The target was the bacterial crossover junction endodeoxyribonuclease RusA: MIEIVLSQVPVPKSNRYVRRKGGKVFKPPRVKNWEVRALWEISQQYSGKPLEGKLSMDVVLVLPNNRKRDIDNMLKSLWDILERAGVIKNDHQIYEIRTIKKVIKGEQKTIVRIKEFTEDH

The starting design was a 64-residue minibinder: QYYDFEGYRFTEAELEELGELILLHMRLRREGASEAAYEEFRAFFEEFFRRMGQDASPFWAKLQ

This is the structural model for those sequences.
Amino acid sequence: MIEIVLSQVPVPKSNRYVRRKGGKVFKPPRVKNWEVRALWEISQQYSGKPLEGKLSMDVVLVLPNNRKRDIDNMLKSLWDILERAGVIKNDHQIYEIRTIKKVIKGEQKTIVRIKEFTEDH
Amino acid sequence: QYYDFEGYRFTEAELEELGELILLHMRLRREGASEAAYEEFRAFFEEFFRRMGQDASPFWAKLQ
């Protein structure tokens, strides 16, 4: 089992574009900042080869406020960065996922635990 | 416009390049790159910060 702790929650992909003044669409800076910080923090916590085979994943999302955020959109961003960072080969490996959202005002983190998926039945 | 990261200021394009450098560093560590390959990467990494007018040494120490 491996554990990775990120200091921020994933920025949902559906919220990665905003209209700026003048009508043009662009990625908001916080999306880029989150991605680079996540890569940085993963690099400090995981140095192995990409995990192989079927995986079970637990995710705790600690959110700083009650703003509406969908777990599935945050997971898509998280899985993308785990794949880019070489923790997993592809999110198709994930056979079991458990995710909890918690709201703690002014606090943010993402806790990811990954282990081999075993079918006990 | 500039964005703060680990005590440094970056444009959006510079943040993208930093992300790619972090990924390359992770790959070199995983593959057990030669000392020469690592020194070449370090020189490129230091030049990136120098173009920004900033010292790479504190950031490099955190990568280790």
């Amino acid at each position: 089992m491996i554990e990775i702790v990120l200091s921020q929650v994933p920025v949902p992909k559906s919220n990665r574009y905003v209209r700026r003044k003048g009508g043009k669409v662009f990625k908001p800076p916080r999306v880029k900042n989150w991605e680079v910080r996540a890569l940085w923090e993963i690099s400090q916590q995981y140095s192995g080869k990409p995990l192989e085979g079927k995986l079970s994943m637990d995710v705790v999302l600690v959110l700083p406020n009650n703003r509406k955020r969908d777990i599935d959109n945050m997971l898509k961003s998280l899985w993308d960065i785990l794949e880019r960072a070489g923790v997993i080969k592809n999110d198709h490996q994930i056979y079991e996922i458990r995710t909890i959202k918690k709201v703690i005002k002014g606090e943010q983190k993402t806790i990811v635990r990954i282990k081999e998926f075993t079918e006990d039945h | 416009q500039y964005y703060d990261f680990e005590g440094y200021r970056f444009t959006e394009a510079e943040l993208e390049e930093l992300g790619e450098l972090i990924l390359l560093h992770m790959r070199l560590r995983r593959e057990g790159a030669s000392e020469a390959a690592y020194e070449e990467f370090r020189a490129f990494f230091e030049e990136f910060f120098r173009r920004m007018g900033q010292d790479a040494s504190p950031f490099w120490a955190k990568l280790q």

The site was largely helical. Target Val36, Leu39, Trp40 and Ile42 formed a hydrophobic stretch, with Lys32 and Arg37 toward one end and Ser43, Gln44 and Ala85 toward the other. All structures and outcomes here came from a structural model and are plausible but untested predictions.

## Variant 1

The binder received phenylalanine in place of Glu12, tyrosine in place of Glu16 and tyrosine in place of Ile22, all in its first helix. These had, respectively, grazed target Lys27, paired with Lys32, and rested on Leu39 and Trp40. The predicted change in binding was a large decrease. No reliable pose emerged, perhaps because a salt bridge was lost and position 22 overcrowded.

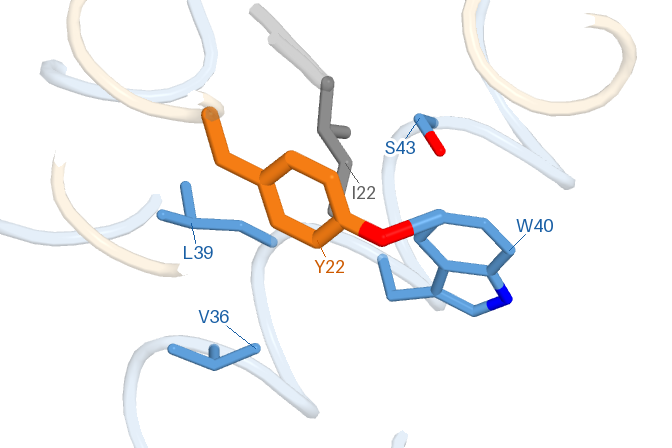
Tyrosine (orange) in place of Ile22 (gray), with target Val36, Leu39, Trp40 and Ser43 (blue). Here and below, any dashes link polar atoms that lie close in one sampled model; the text counts only contacts that most of the models share.

## Variant 2

Isoleucine stood in place of Phe5, a strand residue covering target Val36, Arg37 and Trp40, and phenylalanine in place of Met26, which met Ile42, Ser43 and Ala85 from the first helix. The computed verdict was an improved binder, and both edits were kept. Ile5 left target Arg37, while Phe26 added Leu39. The ring may have filled that patch better, though neither edit was tested alone.

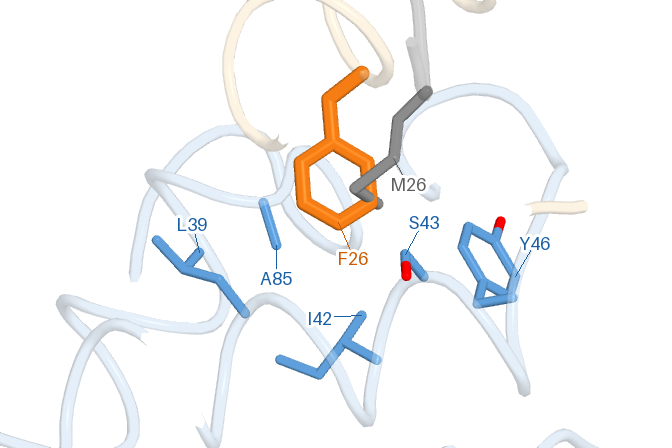
Phenylalanine in place of Met26, with target Leu39, Ile42 and Ala85.

## Variant 3

The edits were isoleucine in place of Glu16, beside target Lys32, and lysine in place of binder Arg30, against target Pro50. This binder was predicted to hold less well than the running best. Ile16 still touched Lys32 but could not complement its charge, and the shorter Lys30 scarcely reached Pro50; either could have mattered.

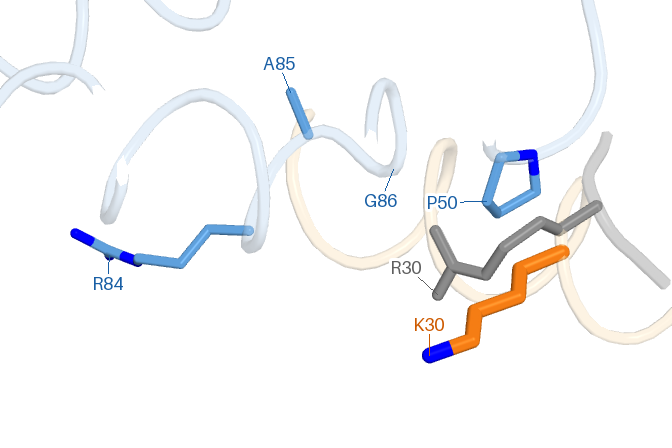
Lysine in place of binder Arg30, with target Pro50 and Gly86.

## Variant 4

Tyrosine came in place of Arg29, which brushed target Ser47, and threonine in place of Leu63, a tail residue on target Trp40. Predicted affinity fell. Tyr29 settled against Ser47, but Thr63 shifted to target Gln44, possibly costing Trp40 some nonpolar cover.

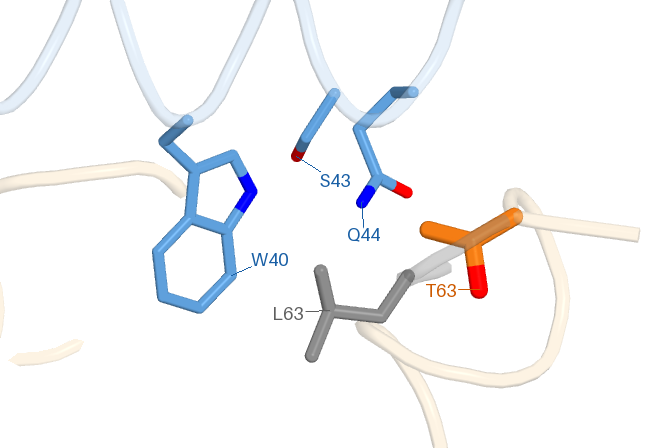
Threonine in place of Leu63, with target Trp40 and Gln44.

## Variant 5

This variant had valine in place of Phe26, which lay among target Leu39, Ile42, Ser43 and Ala85, and glutamine in place of Arg29, near Ser47. Modelled binding decreased sharply. No dependable complex formed; valine was probably too short to fill the ring's space.

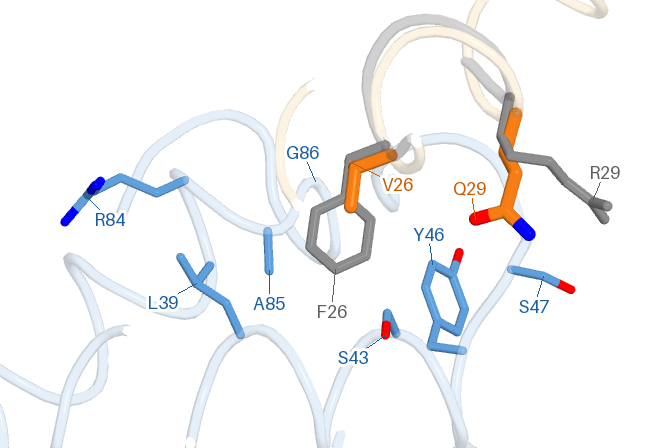
Valine in place of Phe26 and glutamine in place of Arg29, with target Leu39 and Ser47.

## Variant 6

The binder took aspartate in place of Tyr3 (on target Pro29 and Asn33), leucine in place of Glu6 (hydrogen-bonded to Trp40 and Gln44) and phenylalanine in place of Leu15 (on Lys32, Asn33 and Val36). The prediction was a badly impaired binder. Asp3 made no lasting contact, Leu6 lacked the hydrogen bonds, and Phe15 missed target Lys32. The losses at positions 3 and 6 were plausible causes.

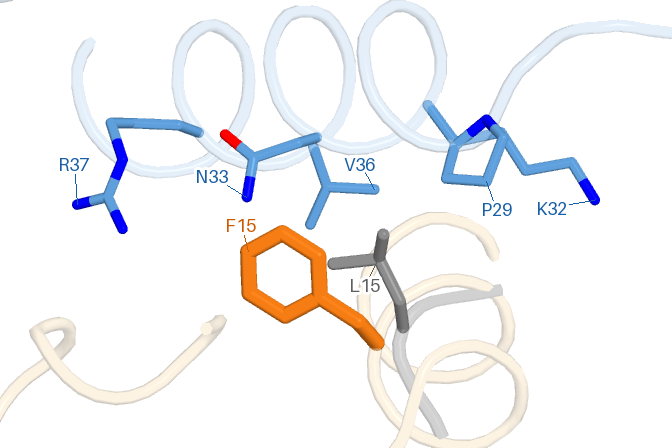
Phenylalanine in place of Leu15, with target Lys32, Asn33 and Val36.

## Variant 7

Asparagine stood in place of Asp4, salt-bridged to target Arg37, and threonine in place of Gln64, whose backbone bonded to that of target Ser43. This binder was expected to hold far worse than the running best. Asn4 kept only a backbone hydrogen bond to Arg37 and Thr64 disengaged, suggesting that one or both lost links mattered.

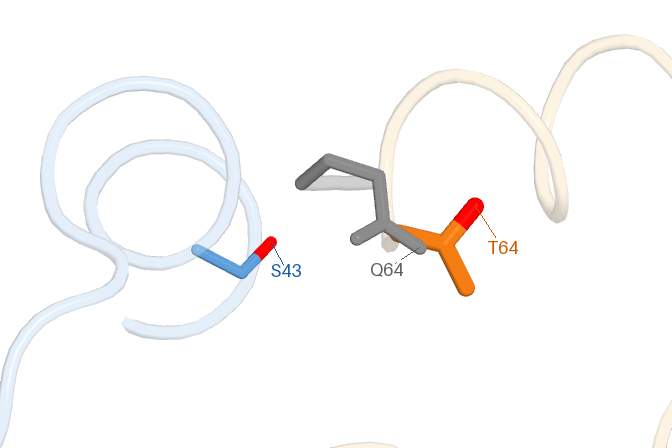
Threonine in place of Gln64, with target Ser43.

## Variant 8

The edits were glutamate in place of Asp4 (paired with target Arg37), isoleucine in place of Glu16 (on Lys32) and glutamine in place of Leu23 (on Leu39 and Arg84). Computed affinity fell steeply. Glu4 lost the salt bridge and Ile16 stayed on Lys32. Gln23 hydrogen-bonded to Arg84, but its amide may have suited the nonpolar Leu39 poorly.

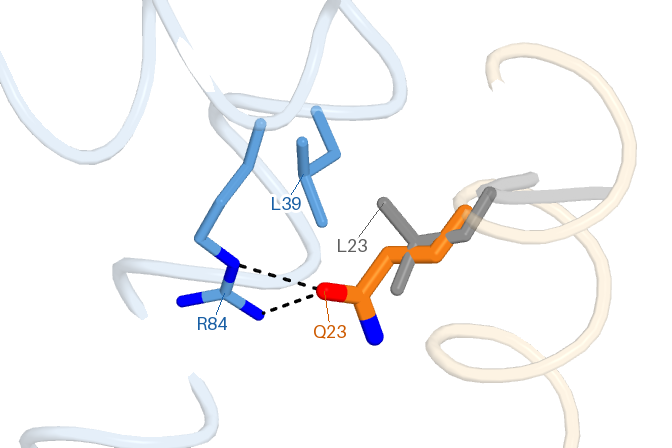
Glutamine in place of Leu23, with target Leu39 and Arg84.

## Variant 9

Tryptophan came in place of Tyr3 (on target Pro29 and Asn33), glutamine in place of Glu16 (on Lys32) and serine in place of Phe26 (in the Ile42 patch). Predicted binding decreased. Trp3 additionally reached target Arg30, but Gln16 and Ser26 only skimmed the surface. The vacated patch likely outweighed any gain.

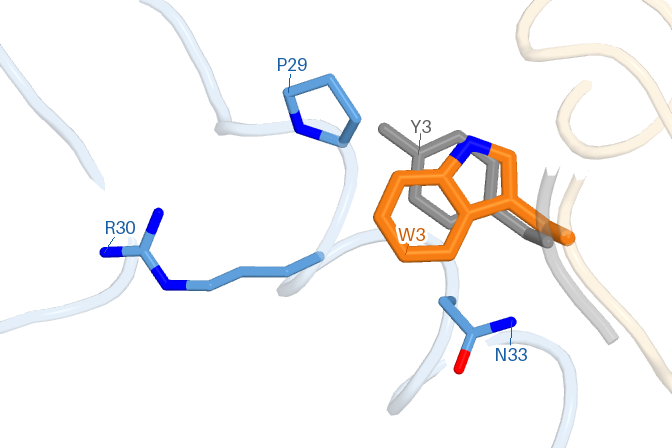
Tryptophan in place of Tyr3, with target Pro29, Arg30 and Asn33.

## Variant 10

The first helix received histidine in place of Glu16 (on target Lys32), lysine in place of Ile22 (on Leu39 and Trp40) and tyrosine in place of Arg30 (on Pro50). The modelled verdict was a severely impaired binder. Its placement was uncertain, possibly because lysine brought a charge against hydrophobic surface.

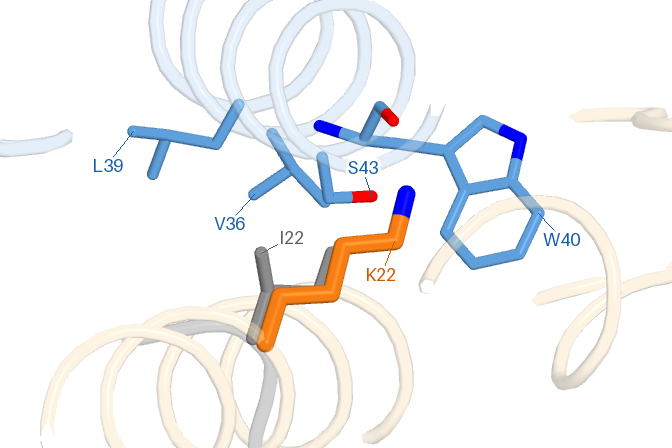
Lysine in place of Ile22, overlaid on the earlier pose, with target Leu39 and Trp40.

## Variant 11

This variant had valine in place of Tyr8 and arginine in place of Glu17, neither previously in steady contact, plus phenylalanine in place of Leu18, on target Val36. It was predicted to hold far better than the running best, and all three edits were carried forward. From the first helix, Phe18 met target Trp40, plausibly a favorable pairing of aromatic rings. Val8 and Arg17 stayed off the interface but could have helped indirectly.

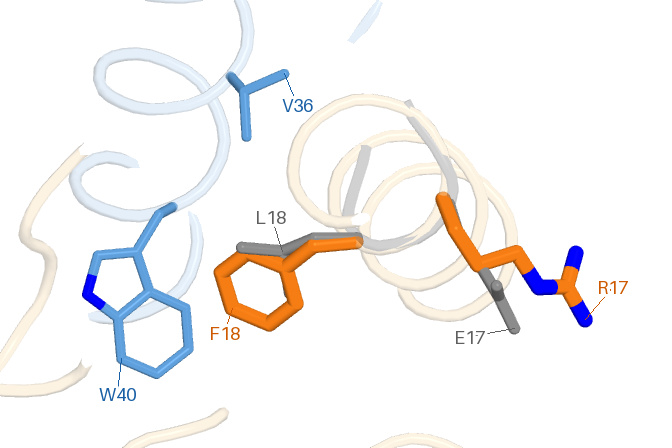
Phenylalanine in place of Leu18 and arginine in place of Glu17, with target Val36 and Trp40.

## Variant 12

Alanine stood in place of Leu15, on target Lys32, Asn33 and Val36, and glutamate in place of Leu63, on Trp40. Expected affinity dropped steeply. No convincing pose remained, probably because hydrophobic contact was removed at two separate places.

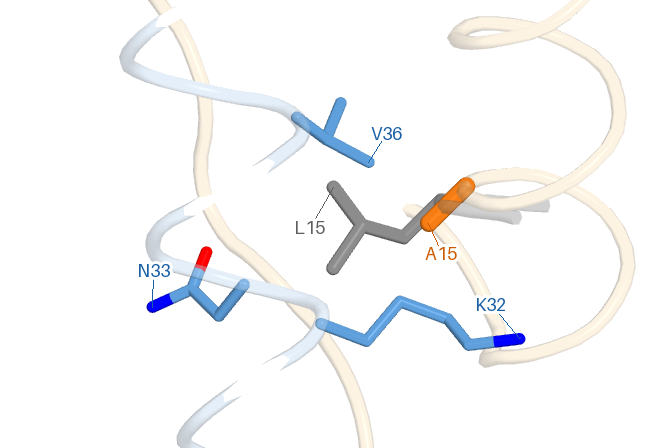
Alanine in place of Leu15, with target Lys32, Asn33 and Val36.

## Variant 13

The edits were arginine in place of Tyr3 (on target Asn33), valine in place of Leu23 (on Leu39 and Arg84) and, in the third helix, histidine in place of Phe59 (on Trp40). The computed change in binding was a large decrease. The binder could not be placed reliably; smaller or more polar side chains may have loosened its packing.

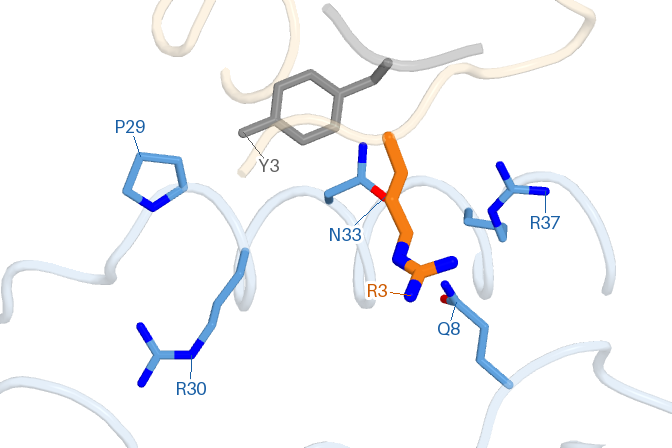
Arginine in place of Tyr3, with target Pro29 and Asn33.

## Variant 14

The binder took phenylalanine in place of Leu15, on target Lys32, Asn33 and Val36, and aspartate in place of Glu16, by then without a steady partner. The predicted verdict was an improved binder, and both edits were kept. Phe15 retained those neighbors, and Asp16 formed a salt bridge with Lys32, a likely contributor. The result suggested that variant 6, which also had Phe15, suffered from its other edits or its different background.

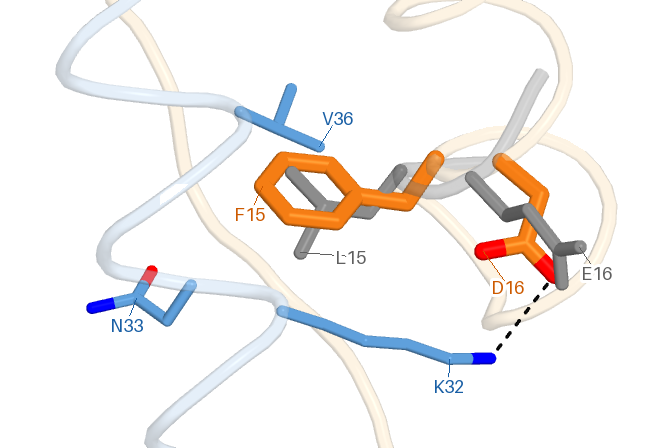
Phenylalanine in place of Leu15 and aspartate in place of Glu16, with target Lys32, Asn33 and Val36.

## Variant 15

Aspartate came in place of both Glu6 (hydrogen-bonded to target Trp40) and Glu12 (paired with Lys32), and threonine in place of Leu63 (on Trp40). This binder was predicted to hold far worse than the running best. Asp12 kept its salt bridge, but Asp6 hardly reached Trp40, and binder Thr63 and Gln64 lost contacts. As in variant 4, loosening around Trp40 was a likely cause.

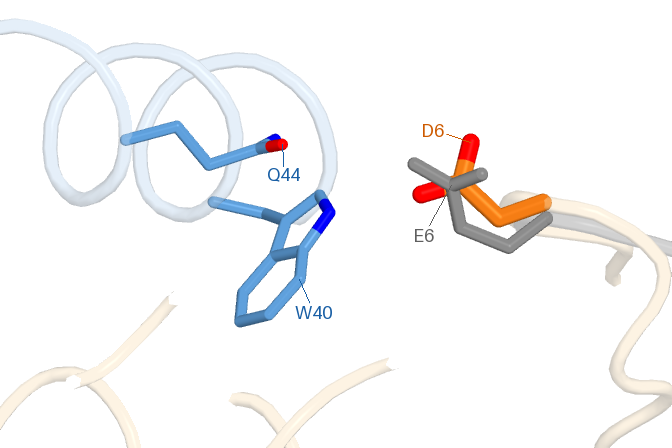
Aspartate in place of Glu6, with target Trp40 and Gln44.

## Variant 16

This variant had tyrosine in place of Phe15 (on target Lys32, Asn33 and Val36), tryptophan in place of Ile22 (on Leu39 and Trp40) and glutamate in place of Leu23 (on Leu39 and Arg84). Modelled affinity fell sharply. No trustworthy arrangement appeared, perhaps owing to bulk and charge beside Leu39.

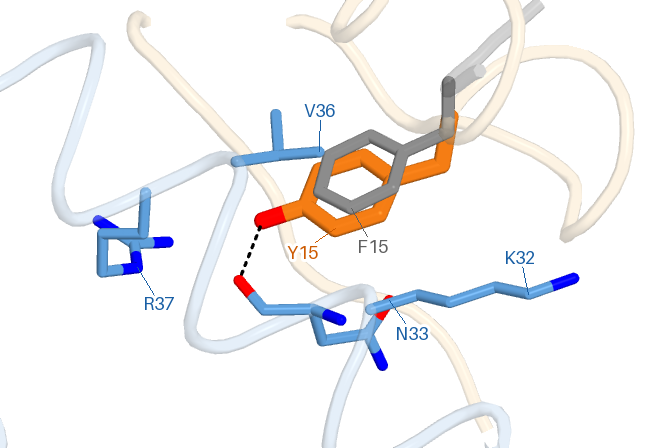
Tyrosine in place of Phe15, with target Lys32, Asn33 and Val36.

## Variant 17

The edits were leucine in place of Ile5 (on target Arg37 and Trp40), tyrosine in place of Phe15 (on Lys32, Asn33 and Val36) and methionine in place of Ile22 (on Leu39 and Trp40). Predicted binding showed little change, and the running best stood. All three kept their partners, and Tyr15 added a hydrogen bond to the Asn33 backbone. Variant 16's decline therefore probably arose at position 22 or 23.

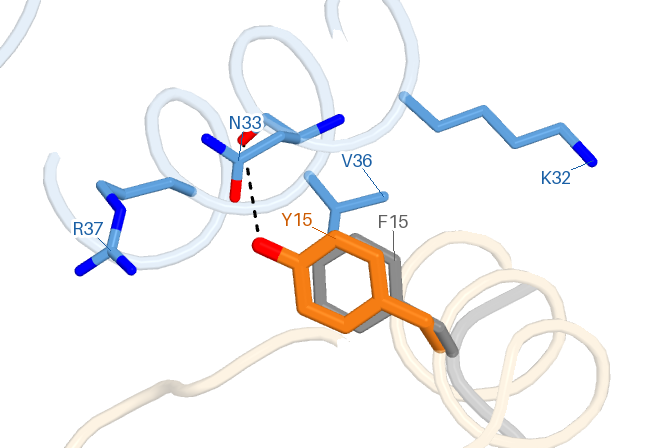
Tyrosine in place of Phe15, with target Lys32, Asn33 and Val36.

## Variant 18

Phenylalanine stood in place of Tyr3 (on target Pro29, Lys32 and Asn33), leucine in place of Ile5 (on Arg37 and Trp40) and methionine in place of Phe26 (in the Ile42 patch). The computed verdict was a roughly equivalent binder, and the edits were not kept. Each preserved its predecessor's contacts, suggesting that neither the hydroxyl at position 3 nor a ring at 26 was essential.

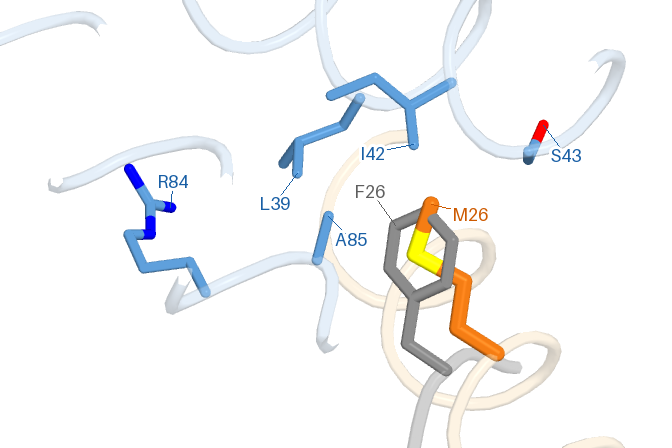
Methionine in place of Phe26, with target Leu39, Ile42 and Ala85.

## The resulting design

The best design was variant 14, predicted to bind far better than the start and carrying Ile5, Val8, Phe15, Asp16, Arg17, Phe18 and Phe26: QYYDIEGVRFTEAEFDRFGELILLHFRLRREGASEAAYEEFRAFFEEFFRRMGQDASPFWAKLQ

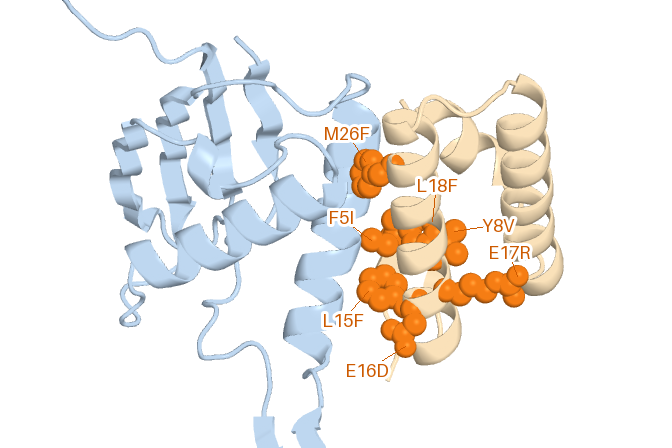
The final complex, with target pale blue, binder pale orange and changed side chains as orange spheres.

The predictions favored a nonpolar collar around target Trp40: isoleucine or leucine at binder position 5, phenylalanine at 18 and 59, isoleucine or methionine at 22, and leucine at 63, with Glu6 long enough to add a hydrogen bond. Near target Leu39 and Ile42, they favored leucine at 23 and phenylalanine or methionine at 26. Near target Lys32 and Asn33, they favored aromatic rings at 3 and 15 and acidic side chains at 12 and 16. Binder Asp4 and Gln64 supplied polar links at the edges.

Because edits always came in groups, the individual cautions remained inferences. The predictions disfavored small residues at 15 or 26, large rings or charge at 22, polar replacements at 23, 59 or 63, and charge at 3.